# Side-chain swaps in a minibinder for the copper chaperone PCu(A)C

Target, PCu(A)C from Alphaproteobacteria: MSTVSRYGALALALLFIAPTAWAQDYTQGDLKIVRPWARETARMARAGGAFMTIENTGGAPDRLLKAASPVAARTEVHTVIQDGDVMRMREVPAIDLAPKAKVELKPGGYHVMLMELKAPLKAGDRFPLTLTFEKAGTITVDISVEKLSGTAPDHGKMKH

Starting binder, 67 residues: SDDDEEEIEEILRNFAEQILIQLWYIMKKLEEELAAGEESEFDAEEKREIAEILAAISNYLMRRYFQ

Structure prediction before any mutation:
């Protein structure tokens, strides 16, 4: 096997991986933001939700303090709590990111609430979301908008 | 078939997710109006009643689809 043949095959494989290989993960200091996404909304929807996993790979605690996006007039960090017999959504002042923890923002749990949407979120679109962490500072990530008929990115392949 | 049932259930869950987001937004807005004493087409008692109905629907969808 010639040296040219071996390197040619490697180079060709690398070309076929781009542009789908550019990370949907983001890093800010010791924090890893994994596969941020949102669900598409109906045309008249006034709110949306954004979700992700935040991994603190470091030895020190951090906190997600707030989020913001130009797609909404107001953005809040929320959780779902049980208040007696009723499940309620509630804004939280921060999400704690303990050392080495993986914290999920998912439907039915912690999430980013996009309030007063300026336009519906359409499947296939991407939009910026700026996250502010107490220690790691500020990062802007791109949110991928997924179909109502599709699965969340972390749960495997989309249905055809 | 089992594959069709799973696909339909996933679609229903995604719709429930979207409905929940809208219900929670409306409940949040009603709570804010009540706290601020804001006037609207509904008085405070009506707003509280609407919020409780929405919470009941939200609780049903949460139990059914998200546990």
């Amino acid at each position: 096997m010639s040296t040219v043949s071996r390197y040619g095959a490697l180079a060709l494989a690398l070309l076929f991986i781009a542009p789908t290989a550019w990370a949907q993960d983001y890093t800010q200091g010791d924090l890893k933001i994994v596969r941020p996404w949102a669900r598409e909304t109906a045309r008249m929807a006034r709110a949306g939700g954004a979700f992700m996993t935040i991994e603190n790979t470091g030895g020190a605690p951090d906190r997600l303090l707030k989020a913001a996006s130009p797609v909404a007039a107001r953005t809040e960090v929320h959780t779902v709590i049980q208040d007696g017999d009723v499940m309620r959504m509630r804004e939280v002042p921060a999400i704690d990111l303990a050392p080495k923890a993986k914290v999920e923002l998912k439907p039915g749990g912690y999430h980013v609430m996009l309030m007063e949407l300026k336009a519906p979120l359409k499947a296939g679109d991407r939009f910026p979301l700026t996250l502010t962490f107490e220690k790691a500072g500020t990062i802007t990530v791109d949110i991928s908008v997924e179909k109502l008929s599709g699965t969340a990115p972390d749960h495997g392949k989309m249905k055809h | 078939s089992d594959d069709d049932e799973e696909e339909i259930e996933e679609i229903l869950r995604n719709f429930a997710e979207q409905i929940l987001i809208q219900l929670w937004y409306i409940m949040k807005k009603l709570e804010e109006e009540l706290a601020a004493g804001e006037e609207s087409e509904f008085d405070a008692e009506e707003k509280r009643e609407i919020a409780e109905i929405l919470a009941a629907i939200s609780n049903y969808l949460m139990r059914r689809y998200f546990q």

The binder's first helix runs from target Leu148 and Arg39, across a largely nonpolar patch around target Gly48, Met89, Met113 and Met115, to a charged edge at target Arg74, Glu76 and Glu116. Its second helix meets target Asp85, Met87 and Pro107. All structures and changes in binding described here are computed, and none has been checked by experiment.

## 1. Phe15 to Tyr and Ala55 to Tyr

The binder bearing Tyr15 and Tyr55 is predicted to underperform the running best, here the starting design. Tyr15 keeps the contact with target Leu148, and Tyr55 rests against target Val86 and Arg88, where alanine only grazed the valine. However, binder Asn14 loses its hydrogen bonds to target Arg39 and the Leu148 backbone, which may outweigh the added packing.

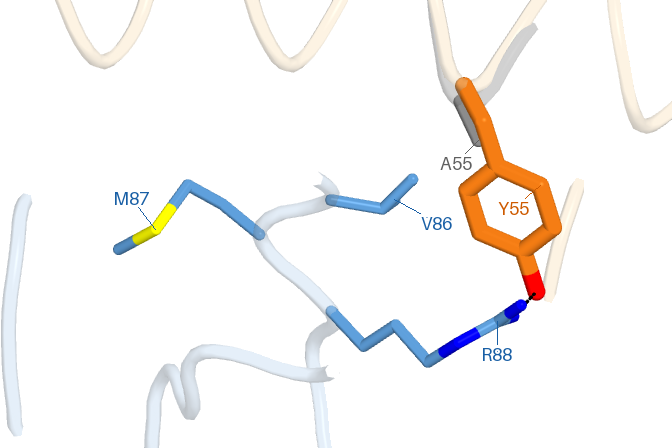
Ala55 to Tyr beside target Val86, Met87 and Arg88, with the old side chain gray, the new one orange and target residues blue. Dashes in these pictures mark polar contacts in a single prediction; a bond that most other predictions lack is treated as absent in the text.

## 2. Ala51 to Ile

The binder bearing Ile51 is expected to engage the target more tightly than the running best does. Alanine makes no lasting contact, whereas isoleucine just reaches target Arg88. So light a touch does not fully explain the gain. The swap is carried forward.

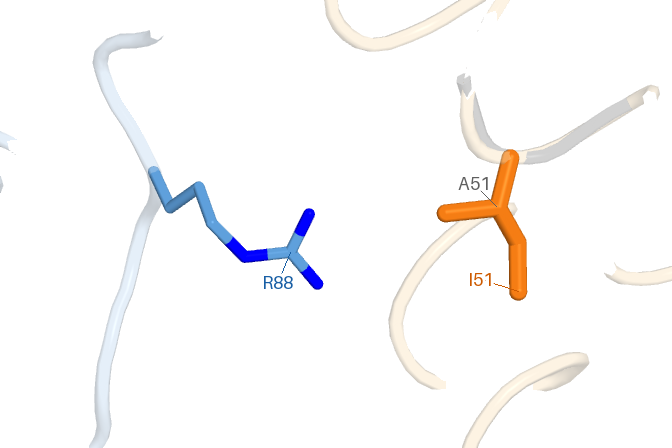
Ala51 to Ile beside target Arg88.

## 3. Leu23 to Pro and Trp24 to Met

Predicted binding strength for the Pro23, Met24 variant is far lower than for the running best. Met24 retains the contacts with target Val80 and Met89 but trades target His111 for Met87. Position 23 has no stable contact in either form, yet proline lacks the amide hydrogen a helix needs. It may distort the first helix, consistent with binder Gln22 losing target Ala45 and Arg46, though the two swaps cannot be separated.

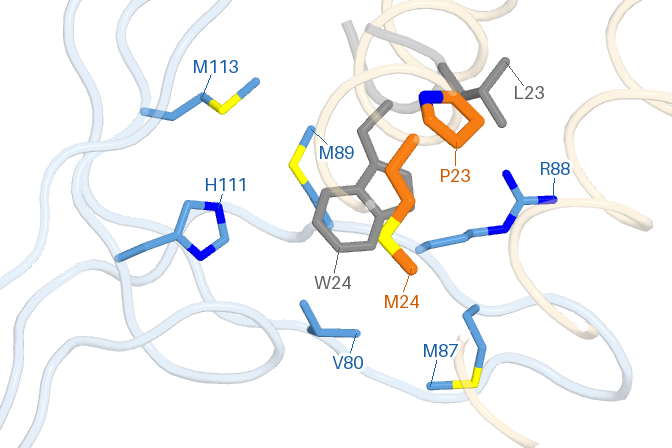
Trp24 to Met and Leu23 to Pro, with target Val80, Met87, Met89 and His111.

## 4. Glu17 to Ser and Asn59 to Lys

The binder bearing Ser17 and Lys59 is predicted to underperform the running best. Serine gives up the salt bridge to target Arg39. Lysine gains one to target Asp85, but loses asparagine's contact with target Val86 and its hydrogen bond to the target Met87 backbone. Either swap could be responsible.

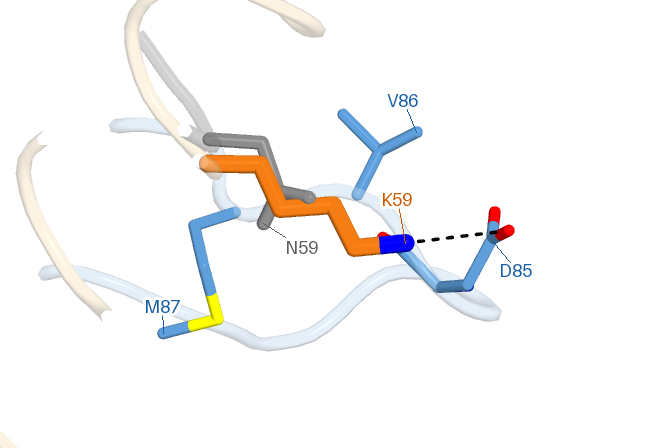
Asn59 to Lys beside target Asp85, Val86 and Met87.

## 5. Arg63 to Lys

The binder bearing Lys63 is expected to engage the target about as tightly as the running best does. Arginine donates a hydrogen bond to the target Asp85 backbone, while lysine only brushes that residue, suggesting that the bond contributes little. The running best is unchanged.

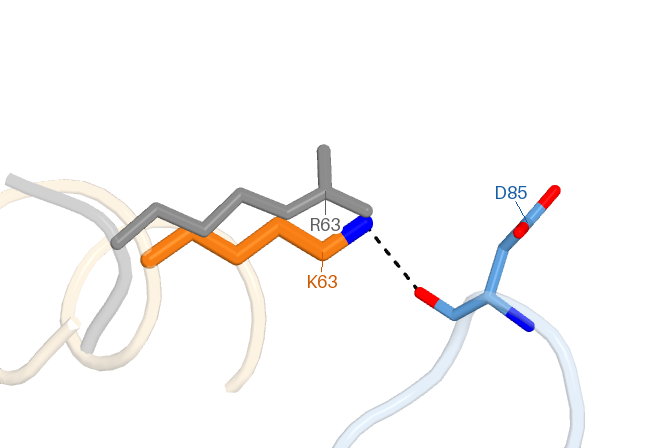
Arg63 to Lys beside target Asp85.

## 6. Glu6 to Arg

Computed binding strength for the Arg6 variant seems level with the running best. Neither side chain holds a contact with the target, which probably explains why reversing the charge is tolerated. The swap is not kept.

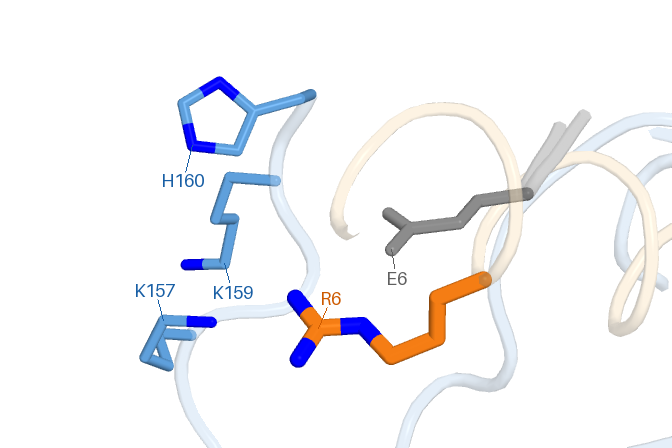
Glu6 to Arg, with target Lys157, Lys159 and His160.

## 7. Glu17 to Ala and Arg63 to Lys

The binder bearing Ala17 and Lys63 is predicted to perform like the running best. Alanine still touches target Pro107 but cannot pair with target Arg39, and Lys63 lets go of target Asp85. The salt bridge therefore looks dispensable, casting suspicion on Lys59 in design 4, although serine also favors helices less than alanine does. Neither swap is adopted.

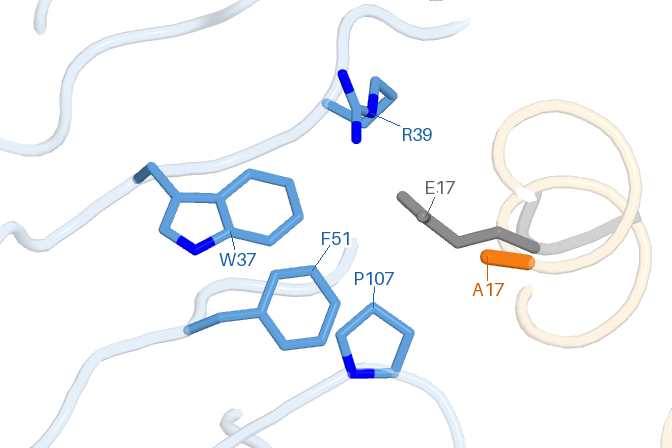
Glu17 to Ala among target Trp37, Arg39, Phe51 and Pro107.

## 8. Glu17 to Asp and Asn59 to Ser

The binder bearing Asp17 and Ser59 is expected to engage the target less tightly than the running best does. Aspartate preserves the salt bridge to target Arg39, but binder Asn14 loses its hold on that arginine. Ser59 bonds to the backbone of target Met87 alone, whereas asparagine also reaches target Asp85. Together with design 4, this hints that asparagine best fits this stretch of backbone, though neither design isolates it.

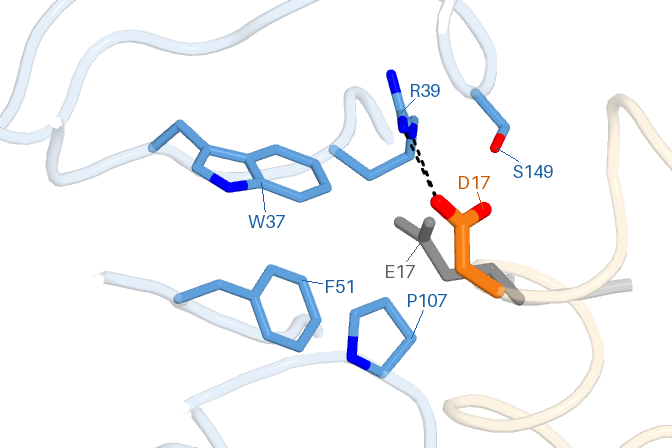
Glu17 to Asp, with target Arg39, Phe51 and Pro107.

## 9. Lys28 to Asn

Modelled binding strength for the Asn28 variant seems lower than for the running best. Lysine forms salt bridges with target Glu76 and Glu91 and lies against target Met115. The shorter, neutral asparagine touches only target Met89. This lone swap suggests that the acidic patch favors a long, positive side chain.

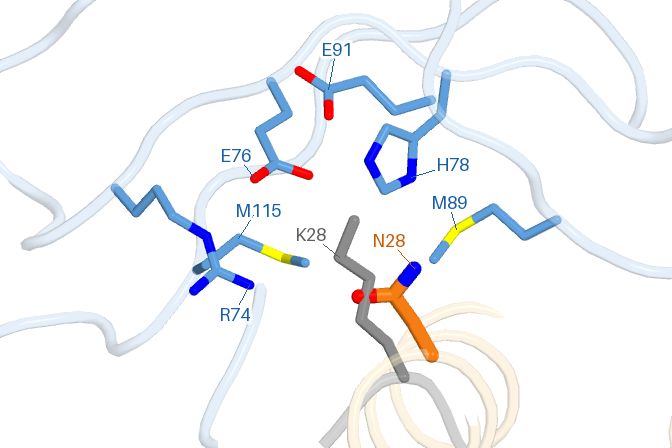
Lys28 to Asn near target Glu76, Met89, Glu91 and Met115.

## 10. Gln18 to Glu, Glu31 to Val and Glu32 to Leu

The binder bearing Glu18, Val31 and Leu32 is predicted to underperform the running best by a wide margin. It cannot be placed reliably on the target, so its contacts are unknown. In the running best, binder Gln18 touches target Arg39 and Thr41, while binder Glu31 and Glu32 pair with target Arg88 and Arg74, respectively. Nonpolar replacements cannot form those salt bridges, a plausible part of the cost.

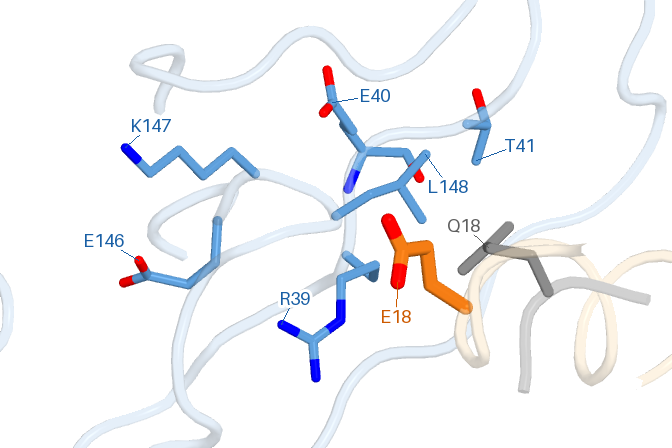
Gln18 to Glu, overlaid on the earlier design's pose, with target Arg39, Glu40 and Thr41.

## 11. Glu10 to Gln, Ile21 to Leu and Met62 to Leu

The binder bearing Gln10, Leu21 and Leu62 is expected to engage the target more tightly than the running best does. Position 10 still only skims target Gly150. Leu21 exchanges target Ala47 for Gly49 while keeping Gly48 and Met113, and Leu62 exchanges target Gly108 for Val80 while keeping Met87. The leucines may fit this glycine- and methionine-rich surface better, but no single swap can be credited. All three are carried forward.

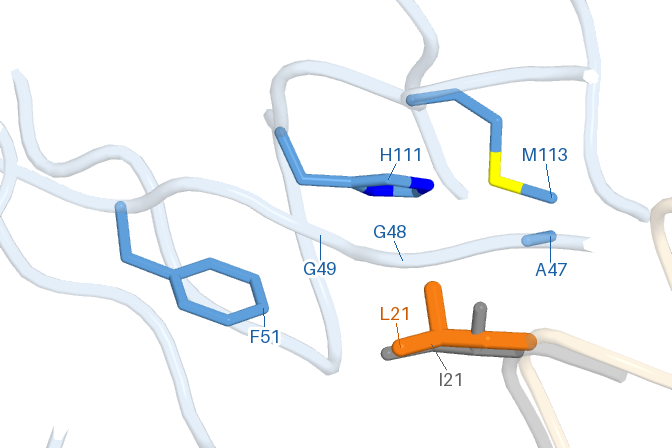
Ile21 to Leu against target Ala47, Gly48, Gly49 and Met113.

## 12. Glu6 to Asn, Glu17 to Arg and Arg63 to Ile

Predicted binding strength for the Asn6, Arg17, Ile63 variant is far lower than for the running best. No trustworthy bound arrangement emerges. Binder Glu17 had paired with target Arg39 beside target Phe51 and Pro107, so arginine there would bring like charges together. Repulsion is a likely but unproven cause, since earlier designs tolerate changing position 6 and losing the bond from position 63 to target Asp85.

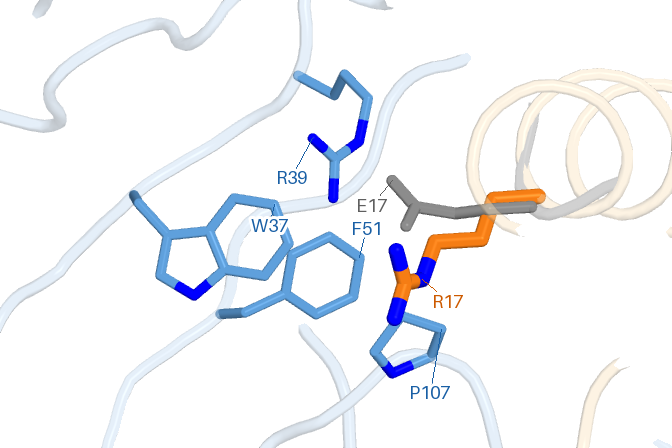
Glu17 to Arg, overlaid on the earlier design's pose, with target Trp37, Arg39, Phe51 and Pro107.

## 13. Trp24 to Tyr and Arg63 to Lys

The binder bearing Tyr24 and Lys63 is predicted to outperform the running best. Tryptophan lies against target Val80, Met89 and His111. Tyrosine instead nestles among target Met89, Met113 and Met115 and hydrogen-bonds to target Glu76 and His78, its ring and hydroxyl suiting a nonpolar patch with a polar rim. Design 5 points to tyrosine as the main contributor, but here Lys63 adds a salt bridge to target Asp85 and contact with target Met87, so it may share the credit. Both swaps are carried forward.

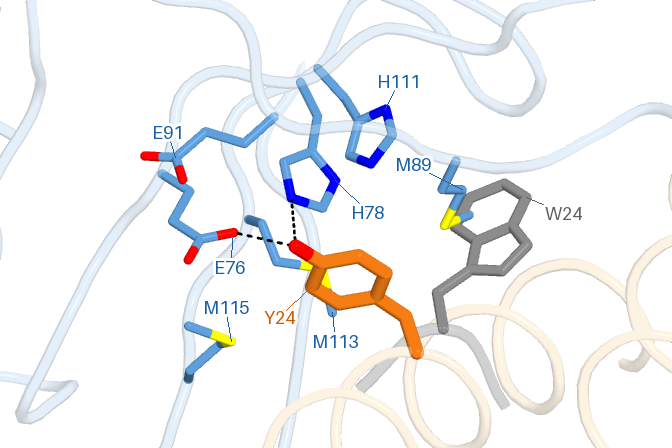
Trp24 to Tyr among target Glu76, His78, Met89, Met113 and Met115.

## 14. Leu21 to Val and Gln22 to Met

The binder bearing Val21 and Met22 is expected to engage the target less tightly than the running best does. The smaller valine picks up target Ala47 but loses target Gly49 and Met89. Met22 makes no persistent contact, forfeiting glutamine's hydrogen bonds to the backbone of target Arg46 and Ala47. Both losses may matter.

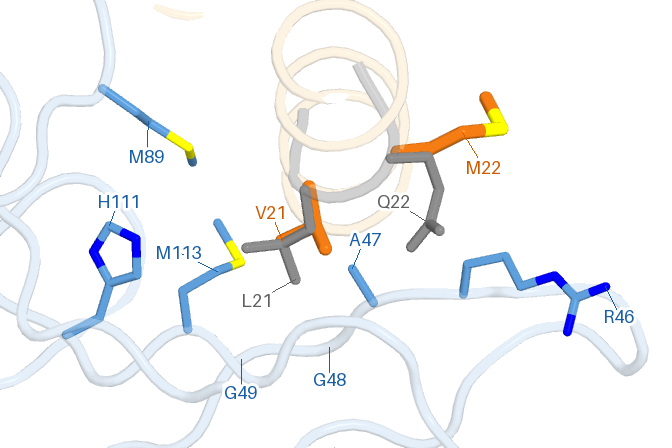
Leu21 to Val and Gln22 to Met, with target Arg46, Ala47, Gly49 and Met89.

## 15. Ala55 to Glu

Computed binding strength for the Glu55 variant seems level with the running best. Glutamate adds a salt bridge to target Arg88 where alanine has no regular partner, but the cost of shedding water may cancel the benefit. The swap is not kept.

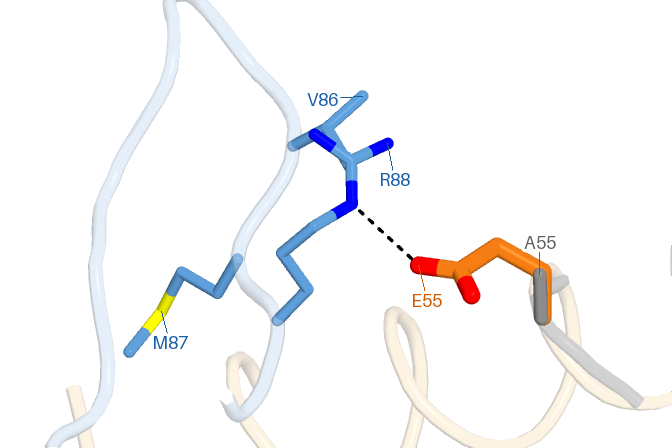
Ala55 to Glu beside target Val86, Met87 and Arg88.

## 16. Asn14 to Asp, Leu20 to Val and Met27 to Lys

The binder bearing Asp14, Val20 and Lys27 is predicted to perform like the running best. Asp14 replaces hydrogen bonds to target Arg39, Leu148 and Gly150 with a salt bridge to that arginine and a bond to the target Ser149 backbone. Val20 meets target Met89 more fully than leucine does, and position 27 stays off the interface. The changes may balance out, and none is adopted.

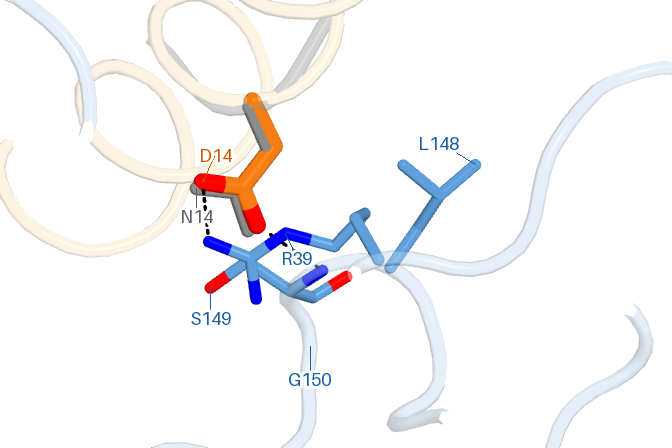
Asn14 to Asp near target Arg39, Leu148, Ser149 and Gly150.

## The overall best design

Design 13 is the best overall and is predicted to bind far better than the start. It combines Glu10 to Gln, Ile21 to Leu, Trp24 to Tyr, Ala51 to Ile, Met62 to Leu and Arg63 to Lys.

Final binder: SDDDEEEIEQILRNFAEQILLQLYYIMKKLEEELAAGEESEFDAEEKREIIEILAAISNYLLKRYFQ

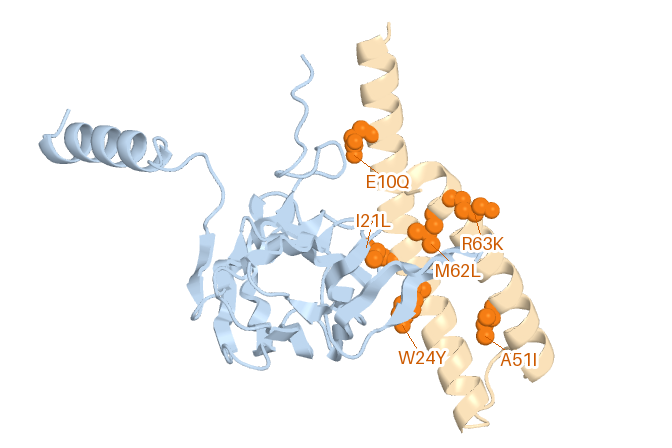
The whole final complex, with the target pale blue, the binder pale orange and side chains that differ from the start as orange spheres.

## What the target wants from a binder

The predictions favor a nonpolar center, with binder Leu21 over target Gly48 and Gly49, binder Leu62 against target Val80 and Met87, and binder Tyr24 linking the methionine patch to target Glu76 and His78. Around it, they favor amides at binder positions 22 and 59 to bond with the target backbone, Lys28 facing target Glu76, and probably acids at positions 31 and 32. Binder Ile51 helps for unclear reasons, while position 14 appears to accept asparagine or aspartate, and position 63 arginine or lysine.

They disfavor shortening and neutralizing binder Lys28. On the weaker evidence of combined swaps, they also argue against proline within the first helix, a positive charge at position 17 opposite target Arg39, and nonpolar replacements for binder Gln22, Glu31 and Glu32.